# Covering the Ala159 helix of beta-phosphoglucomutase with a nanobody

## The surface being covered

The patch at issue is a shallow, mixed surface on beta-phosphoglucomutase from Chitinophagaceae, an enzyme that interconverts beta-glucose 1-phosphate and glucose 6-phosphate. Its centre is a helix that shows the binder Glu152, Leu155, Thr156, Ala159 and Leu160. The helix runs on into a loop of small and polar residues, His162 to Ala166. At the other edge lie two lysines, Lys145 and Lys146, followed by Pro149 and Asp150, with Asn183 close by. The patch therefore offers a greasy strip, a polar loop and a positively charged corner.

Target MTIKKMKPAAVIFDLDGTLIDNNAYHIEAWKVFHDKINRPFSAEEYKTVFNGKINRDIFNYIFQKELPDADIDRYTEEKESLYRQLYAPHIQMIPGLTQLLDALMQAAIPMAIATSGLPANIEFMFDHLPIRKYFEVIVDATQIKKGKPDPEIFLTAAALMHANPAFCIAFEDSVAGVMSAKNAGMKVVALTTTHAQDDFNDPDLVIKDYSNLSIERLLEMINK

The binder is a nanobody of 119 residues, numbered straight along the chain shown rather than by an antibody scheme.

Starting nanobody QVKLEESGGGLVQAGRSLRLSCAASEHLSTFGLMGWFRQAPGKERESVAVILSDDDRISYADSVKGRFTISRDNAKKTLYLQMNSLKPEDTAVYYCAAVGLGPYARLSWGQGTQVTVSS

The two are predicted to dock like this:
Amino acid sequence: MTIKKMKPAAVIFDLDGTLIDNNAYHIEAWKVFHDKINRPFSAEEYKTVFNGKINRDIFNYIFQKELPDADIDRYTEEKESLYRQLYAPHIQMIPGLTQLLDALMQAAIPMAIATSGLPANIEFMFDHLPIRKYFEVIVDATQIKKGKPDPEIFLTAAALMHANPAFCIAFEDSVAGVMSAKNAGMKVVALTTTHAQDDFNDPDLVIKDYSNLSIERLLEMINK
Amino acid sequence: QVKLEESGGGLVQAGRSLRLSCAASEHLSTFGLMGWFRQAPGKERESVAVILSDDDRISYADSVKGRFTISRDNAKKTLYLQMNSLKPEDTAVYYCAAVGLGPYARLSWGQGTQVTVSS
């Protein structure tokens, strides 16, 4: 047995704002939704209330009550289909992501997705970007009862990866998501695709994109 | 489907100890992960201690290291949390959690047990 540097047991990525820089298109879809119901909406409300949350939580907040599943499903389809339409001609990976994914795969470090998004949005991304092969586990909003910042989604991903959360690294762009991963007991890298560095509560590392992030840096985070 | 029942909470003076128990309806070998989490008033639920399928892979929150010990008894299907040197900031509802094995693993929570630490 050795006490030398250990690899991460798993690396777990959020999707929106973390693999793809798409939150501006979610904001636009939410603006259209809000216009239809005559409710004001702003990018600031998205960043502080919606970002990183599951749609049930968002619609319950918008309508100030617990909505029936049928209403959640209907509103979700309306908003998310518009998001996919708006984003389709622009979809691309965040800079440097492919190099990091290749390095993690070559090092035999398992990878997962933990997203507040739904299967249709996940399939939309995989239909446009050839990155499905990197992810052993995908946890989406249908597999959890409590959304971020509750730790459930990251704990579920860690368990499916057979990984102790203390040796996992999570990548997130949302305040709720960083809190969720921290509450799960993980090391967290925050991306500034949506929020400024000072908006986050105690991430272990903050990056703009993946261009200058090395696997050695991730090793240092786990072994610190 | 999986049932987790916590016990052992209560009111206790700072500096004293409590032992929490979590009885599972299934043999503990059916879980890939078990742990203790807590939720203080007005805060989010947070990790306290996590154990994977063996005792060598245990982790603790920094705030409880050296004071709390997670353990399990497979014969009794029970997870424990020994809480020593309790502080008022340990006051929370404590939840037992378990995640099953397999591709459709689901996170199960107990109902929670209140721990109140008075100064």

In the starting model, binder Leu33 in CDR1 rests against target Pro165. In CDR2, Leu52 touches Ala163 and Asn164, while Ser59 hydrogen-bonds to Asn164. In CDR3, Val99 meets Ala159 and Leu107 meets Glu152. The framework helps too: Phe37 and Trp109 lie against Leu155, Glu44 against Pro149, and Arg45 forms a salt bridge with Asp150 although Lys146 is near. The backbone of Ser47 bonds to the backbone of Asn183.

Structures and outcomes alike are computed, not measured: a model builds each interface, and scoring that interface gives the predicted effect on binding. Each candidate is compared with the current lead, which at the outset is the starting nanobody.

## The CDR3 edge and the tip of CDR1

The first candidate carries p.Arg106Gln in CDR3. Arg106 sits close to target Lys145, so two positive charges face each other. The candidate comes out ahead in the prediction, by a plain margin, and becomes the current lead. Gln106 makes only light contact with Gln143 and Lys145, so the gain probably owes more to removing the charge repulsion than to any new grip.

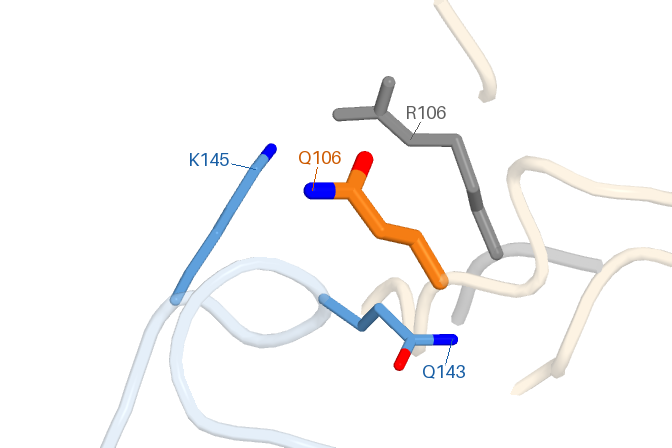
Close-up of p.Arg106Gln, with the old side chain in gray, the new one in orange and target residues Gln143 and Lys145 in blue. Only one of the repeated predictions is pictured each time, with dashes for its possible hydrogen bonds; the text counts only contacts that most of the models share.

The next candidate has the mutation p.Gly32Tyr in CDR1. Gly32 has no lasting contact with the target, although Ala159, Leu160 and His162 are in the neighbourhood. Predicted binding is greatly reduced, and the current lead stays in place. The model cannot place this variant with confidence, so contacts for Tyr32 cannot be read. A likely reason is bulk: glycine has no side chain, and a large aromatic ring may not fit in its place.

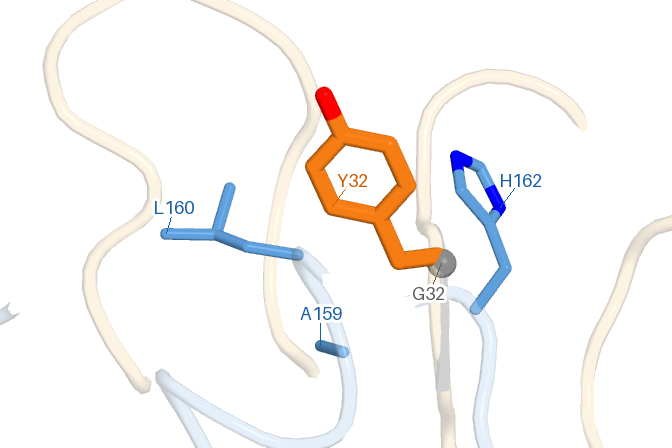
Close-up of p.Gly32Tyr near target residues Ala159, Leu160 and His162.

Back in CDR3, the mutation p.Leu107Ile is made at a residue that, in the current lead, lies against target Glu152 and Leu155. It is predicted to be harmless: the candidate scores about level with the lead, which is kept, leucine included. Ile107 meets the same two residues. That fits the chemistry, since the two side chains are equally greasy and of equal size, differing only in where they branch.

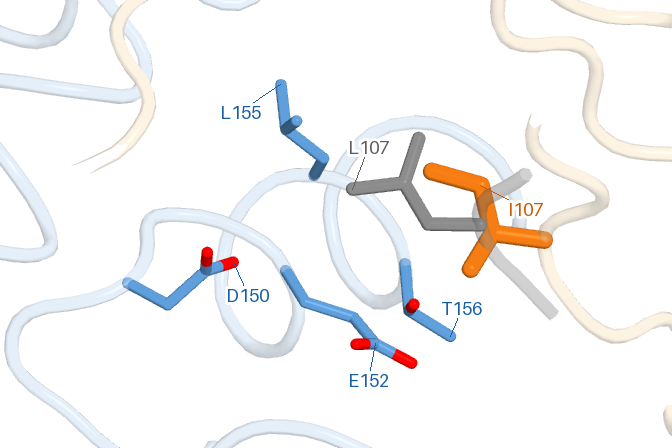
Close-up of p.Leu107Ile near target residues Asp150, Glu152, Leu155 and Thr156.

## CDR2 around Asn164 and Phe167

Ser59 in CDR2 hydrogen-bonds to target Asn164, and p.Ser59Asp replaces it with an acidic residue. The candidate is expected to be a much weaker binder, and the mutation is dropped. No trustworthy placement emerges, so the fate of the hydrogen bond is unknown. Aspartate is still polar, which suggests that polarity alone is not enough here and that the added negative charge may be poorly tolerated.

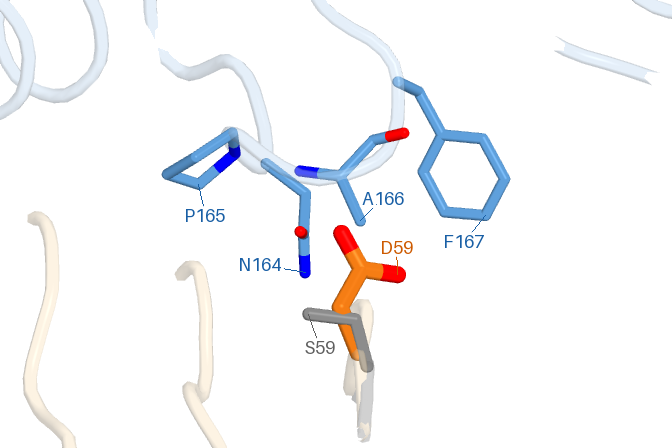
Close-up of p.Ser59Asp, with the variant laid onto the earlier design's pose, near target residues Asn164, Pro165, Ala166 and Phe167.

Two positions earlier in the chain, Arg57 lies against target Phe167. The mutation p.Arg57His exchanges it for a shorter side chain that is mostly uncharged at neutral pH. This is a far poorer predicted binder, and Arg57 remains in the lead. The modelled interface is too uncertain to show what His57 touches. The shorter reach may leave Phe167 less well covered.

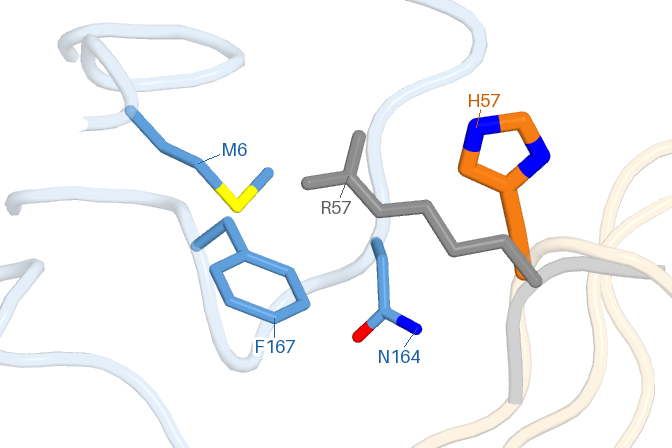
Close-up of p.Arg57His near target residues Met6, Asn164 and Phe167.

Leu52, also in CDR2, nestles against target Ala163 and Asn164. With p.Leu52Tyr, a larger ring bearing a hydroxyl group takes its place. The candidate falls far behind in the prediction, so leucine is retained. The model gives no reliable position for Tyr52. Its size is a plausible problem beside a stretch of loop that leucine already touches closely.

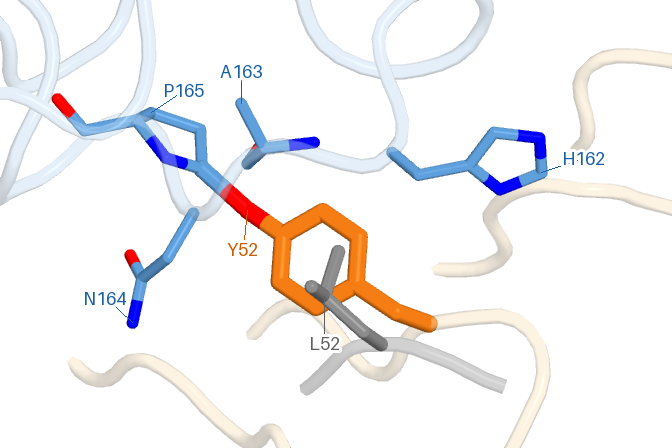
Close-up of p.Leu52Tyr near target residues His162, Ala163, Asn164 and Pro165.

The mutation p.Leu52Phe is made at the same residue, with its contacts to Ala163 and Asn164, but brings a ring without the hydroxyl. It is predicted to be very harmful, and the current lead does not change. Here again the placement is unreliable. Because phenylalanine is as greasy as leucine, a lack of greasy character can hardly be the cause; its greater bulk is the likelier one.

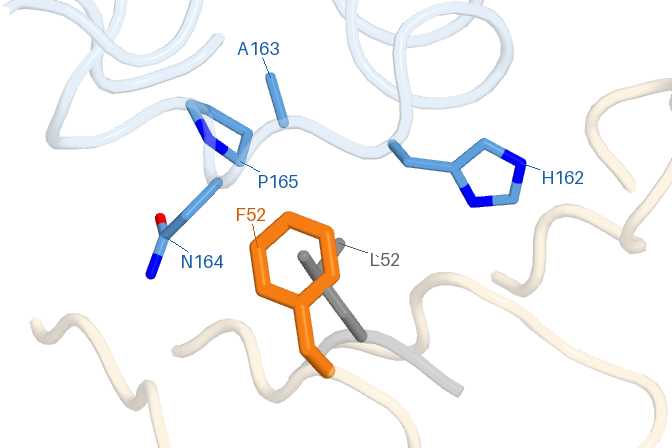
Close-up of p.Leu52Phe near target residues His162, Ala163, Asn164 and Pro165.

In p.Arg57Lys, the residue lying against target Phe167 keeps its positive charge but loses the broad, flat head group of arginine. Predicted binding is strongly reduced, and the lead keeps Arg57. The model does not commit to a pose, so no contact of Lys57 can be stated. The result suggests that positive charge by itself does not do the work of arginine at this spot.

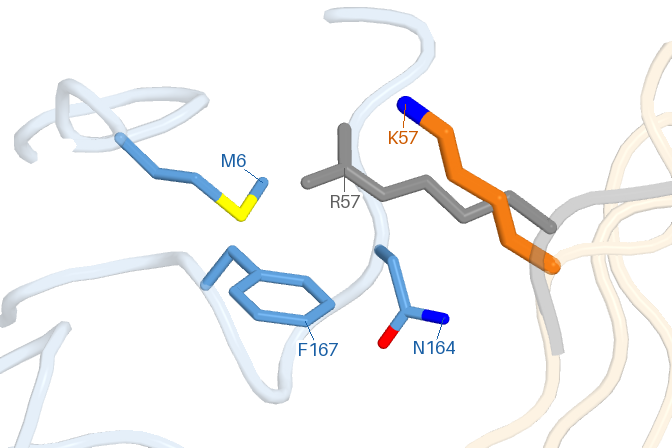
Close-up of p.Arg57Lys near target residues Met6, Asn164 and Phe167.

The mutation p.Ser59Tyr puts a large aromatic side chain where the small serine hydrogen-bonds to target Asn164. The candidate is a much poorer predicted binder and is set aside. The position of Tyr59 on the target stays unresolved. Tyrosine also carries a hydroxyl group, so the trouble is more likely its size than any lack of a polar group.

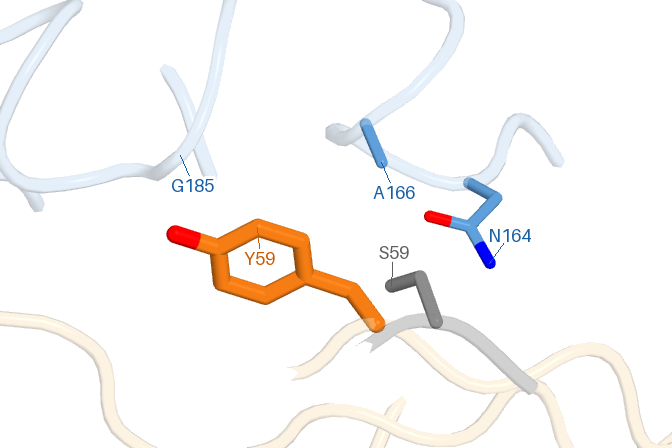
Close-up of p.Ser59Tyr near target residues Asn164, Ala166 and Gly185.

With p.Leu52Arg, a long, charged side chain replaces the leucine that touches Ala163 and Asn164. Far from matching the lead, this candidate is expected to bind much more weakly, and Leu52 stays. Its interface, too, is modelled without confidence. Arginine is both larger than leucine and charged, and either property could count against it beside the small, uncharged Ala163.

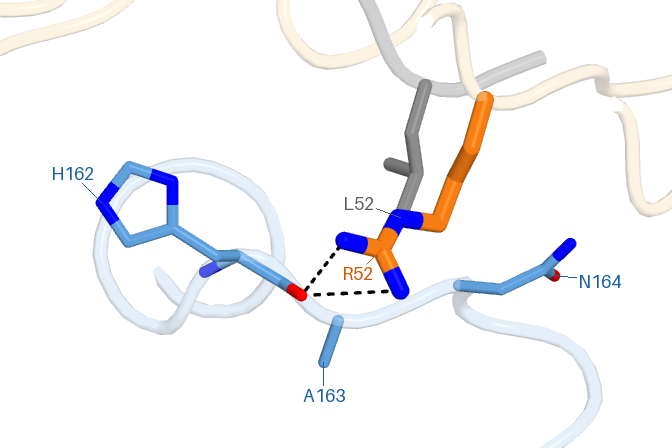
Close-up of p.Leu52Arg near target residues His162, Ala163 and Asn164.

The mutation p.Arg57Phe would set one aromatic side chain near another, since Arg57 lies against target Phe167. It comes out far behind in the prediction, and the arginine is kept. No dependable contacts are available for Phe57. An aromatic ring can in principle pair well with Phe167, but it has no charge, and that loss may matter here.

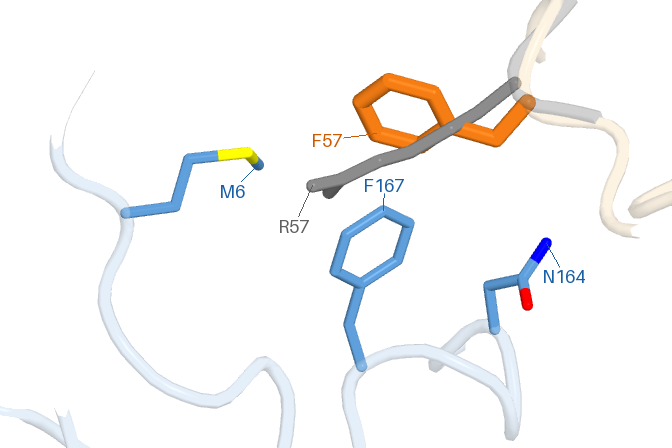
Close-up of p.Arg57Phe near target residues Met6, Asn164 and Phe167.

## CDR3 over the helix

Val99 in CDR3 touches the target helix at Ala159 alone. The mutation p.Val99Phe enlarges this greasy side chain. The candidate is predicted to be a far stronger binder than the current lead and replaces it, so Phe99 is carried forward with Gln106. The new ring spans Thr156, Ala159 and Leu160. Elsewhere, binder Arg45 gains contact with Pro151, while Ala105 loses its contact with Leu160. The likely reason is that a larger, greasy side chain covers more of this mostly greasy strip.

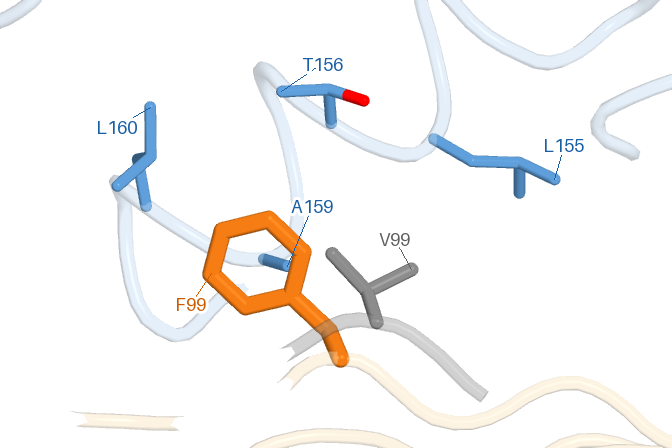
Close-up of p.Val99Phe near target residues Leu155, Thr156, Ala159 and Leu160.

## CDR1 between Ala159 and Pro165

In the new lead, Leu33 in CDR1 touches both Ala159 and Pro165 of the target. The mutation p.Leu33Phe gives it an aromatic ring. Predicted binding is plainly reduced, and the lead keeps its leucine. Phe33 still meets Ala159 but no longer Pro165. The larger ring is just as greasy, so it probably suits the shape of this site less well.

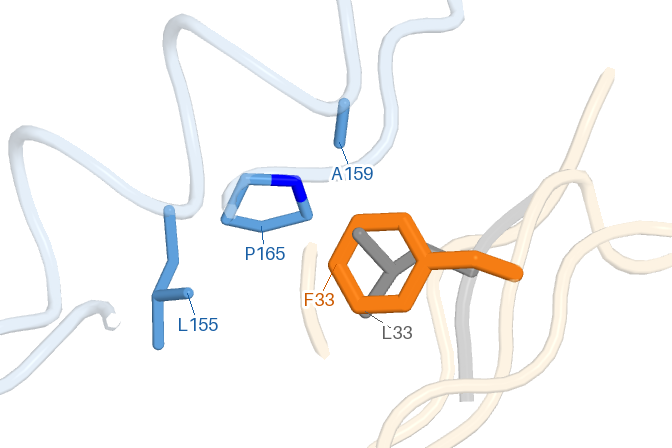
Close-up of p.Leu33Phe near target residues Leu155, Ala159 and Pro165.

The mutation p.Leu33Ser goes the other way, trading the leucine that bridges Ala159 and Pro165 for a small, polar residue. The candidate is predicted to be a much weaker binder and is not adopted. Ser33 has no lasting contact with the target. Around it, Phe99 gives up Leu160 for Leu155, Leu101 reaches His162 and Ala105 reaches Leu160, but Leu52 loses Ala163 and Ser59 loses its hydrogen bond to Asn164. Serine is probably too small and too polar to fill leucine's place.

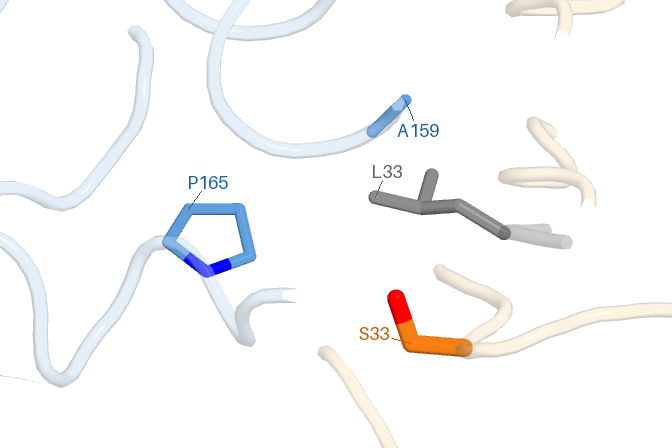
Close-up of p.Leu33Ser near target residues Ala159 and Pro165.

## CDR2 beside Ala163

At Leu52, which touches target Ala163 and Asn164, p.Leu52Val trims the side chain while keeping it greasy. This candidate is a better predicted binder by a plain margin and becomes the current lead. Val52 keeps Asn164 but gives up Ala163. Meanwhile, binder Glu46 now touches Asn183, and the backbone of Arg57 hydrogen-bonds to Asn164. A smaller side chain may let CDR2 settle more comfortably, though the contacts do not prove it.

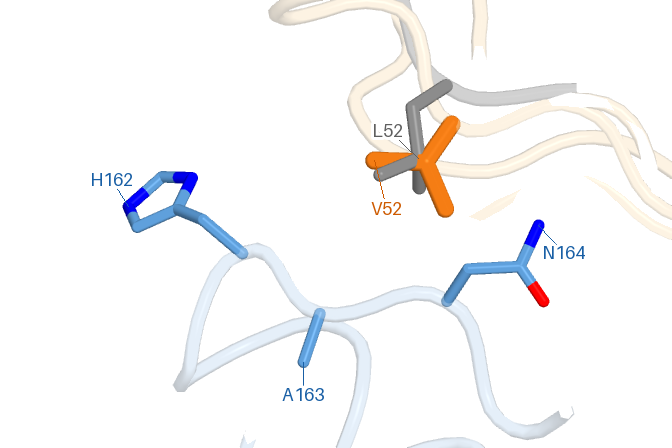
Close-up of p.Leu52Val near target residues His162, Ala163 and Asn164.

## The best design and what this surface wants

The best design combines p.Arg106Gln, p.Val99Phe and p.Leu52Val. It is predicted to bind far better than the starting nanobody, and its interface is modelled with confidence.

Best design QVKLEESGGGLVQAGRSLRLSCAASEHLSTFGLMGWFRQAPGKERESVAVIVSDDDRISYADSVKGRFTISRDNAKKTLYLQMNSLKPEDTAVYYCAAFGLGPYAQLSWGQGTQVTVSS

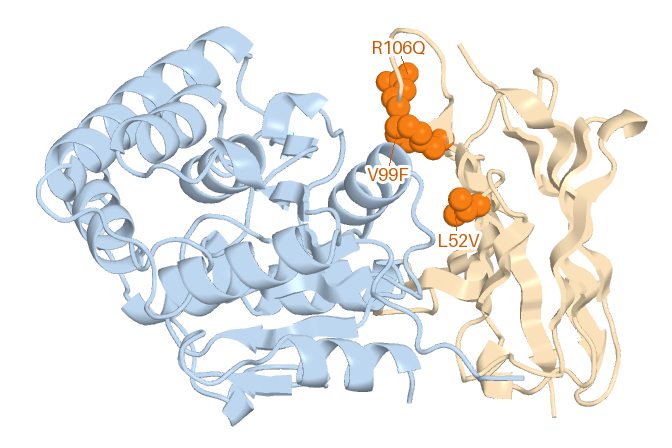
The whole complex, with the target in pale blue, the binder in pale orange and the side chains that differ from the start as orange spheres.

The predictions favor a greasy core over the helix. Position 99 carries much of it: there a large aromatic side chain is preferred to valine, and it covers Thr156, Ala159 and Leu160. Position 33 does best with leucine, which reaches both Ala159 and Pro165; phenylalanine is worse and serine much worse. Position 107 accepts leucine or isoleucine equally against Glu152 and Leu155.

Around Asn164 the predictions favor restraint. Position 52 wants a compact, greasy side chain, with valine ahead of leucine, and the larger tyrosine, phenylalanine and arginine all far behind. Position 59 favors serine, which is small and uncharged, over aspartate or tyrosine. Position 57 favors arginine; histidine, lysine and phenylalanine each share one of its features, yet none replaces it. Glycine is the better choice at position 32, where tyrosine fares badly.

Near Lys145, the predictions advise against another positive charge, and neutral glutamine at position 106 is enough to help. The framework contacts, including the Arg45 salt bridge with Asp150, persist in the best design, but no mutation tests them, so their share of the predicted binding remains open. So do the exact reasons for the failures with uncertain poses: these show which side chains to avoid more clearly than they show why.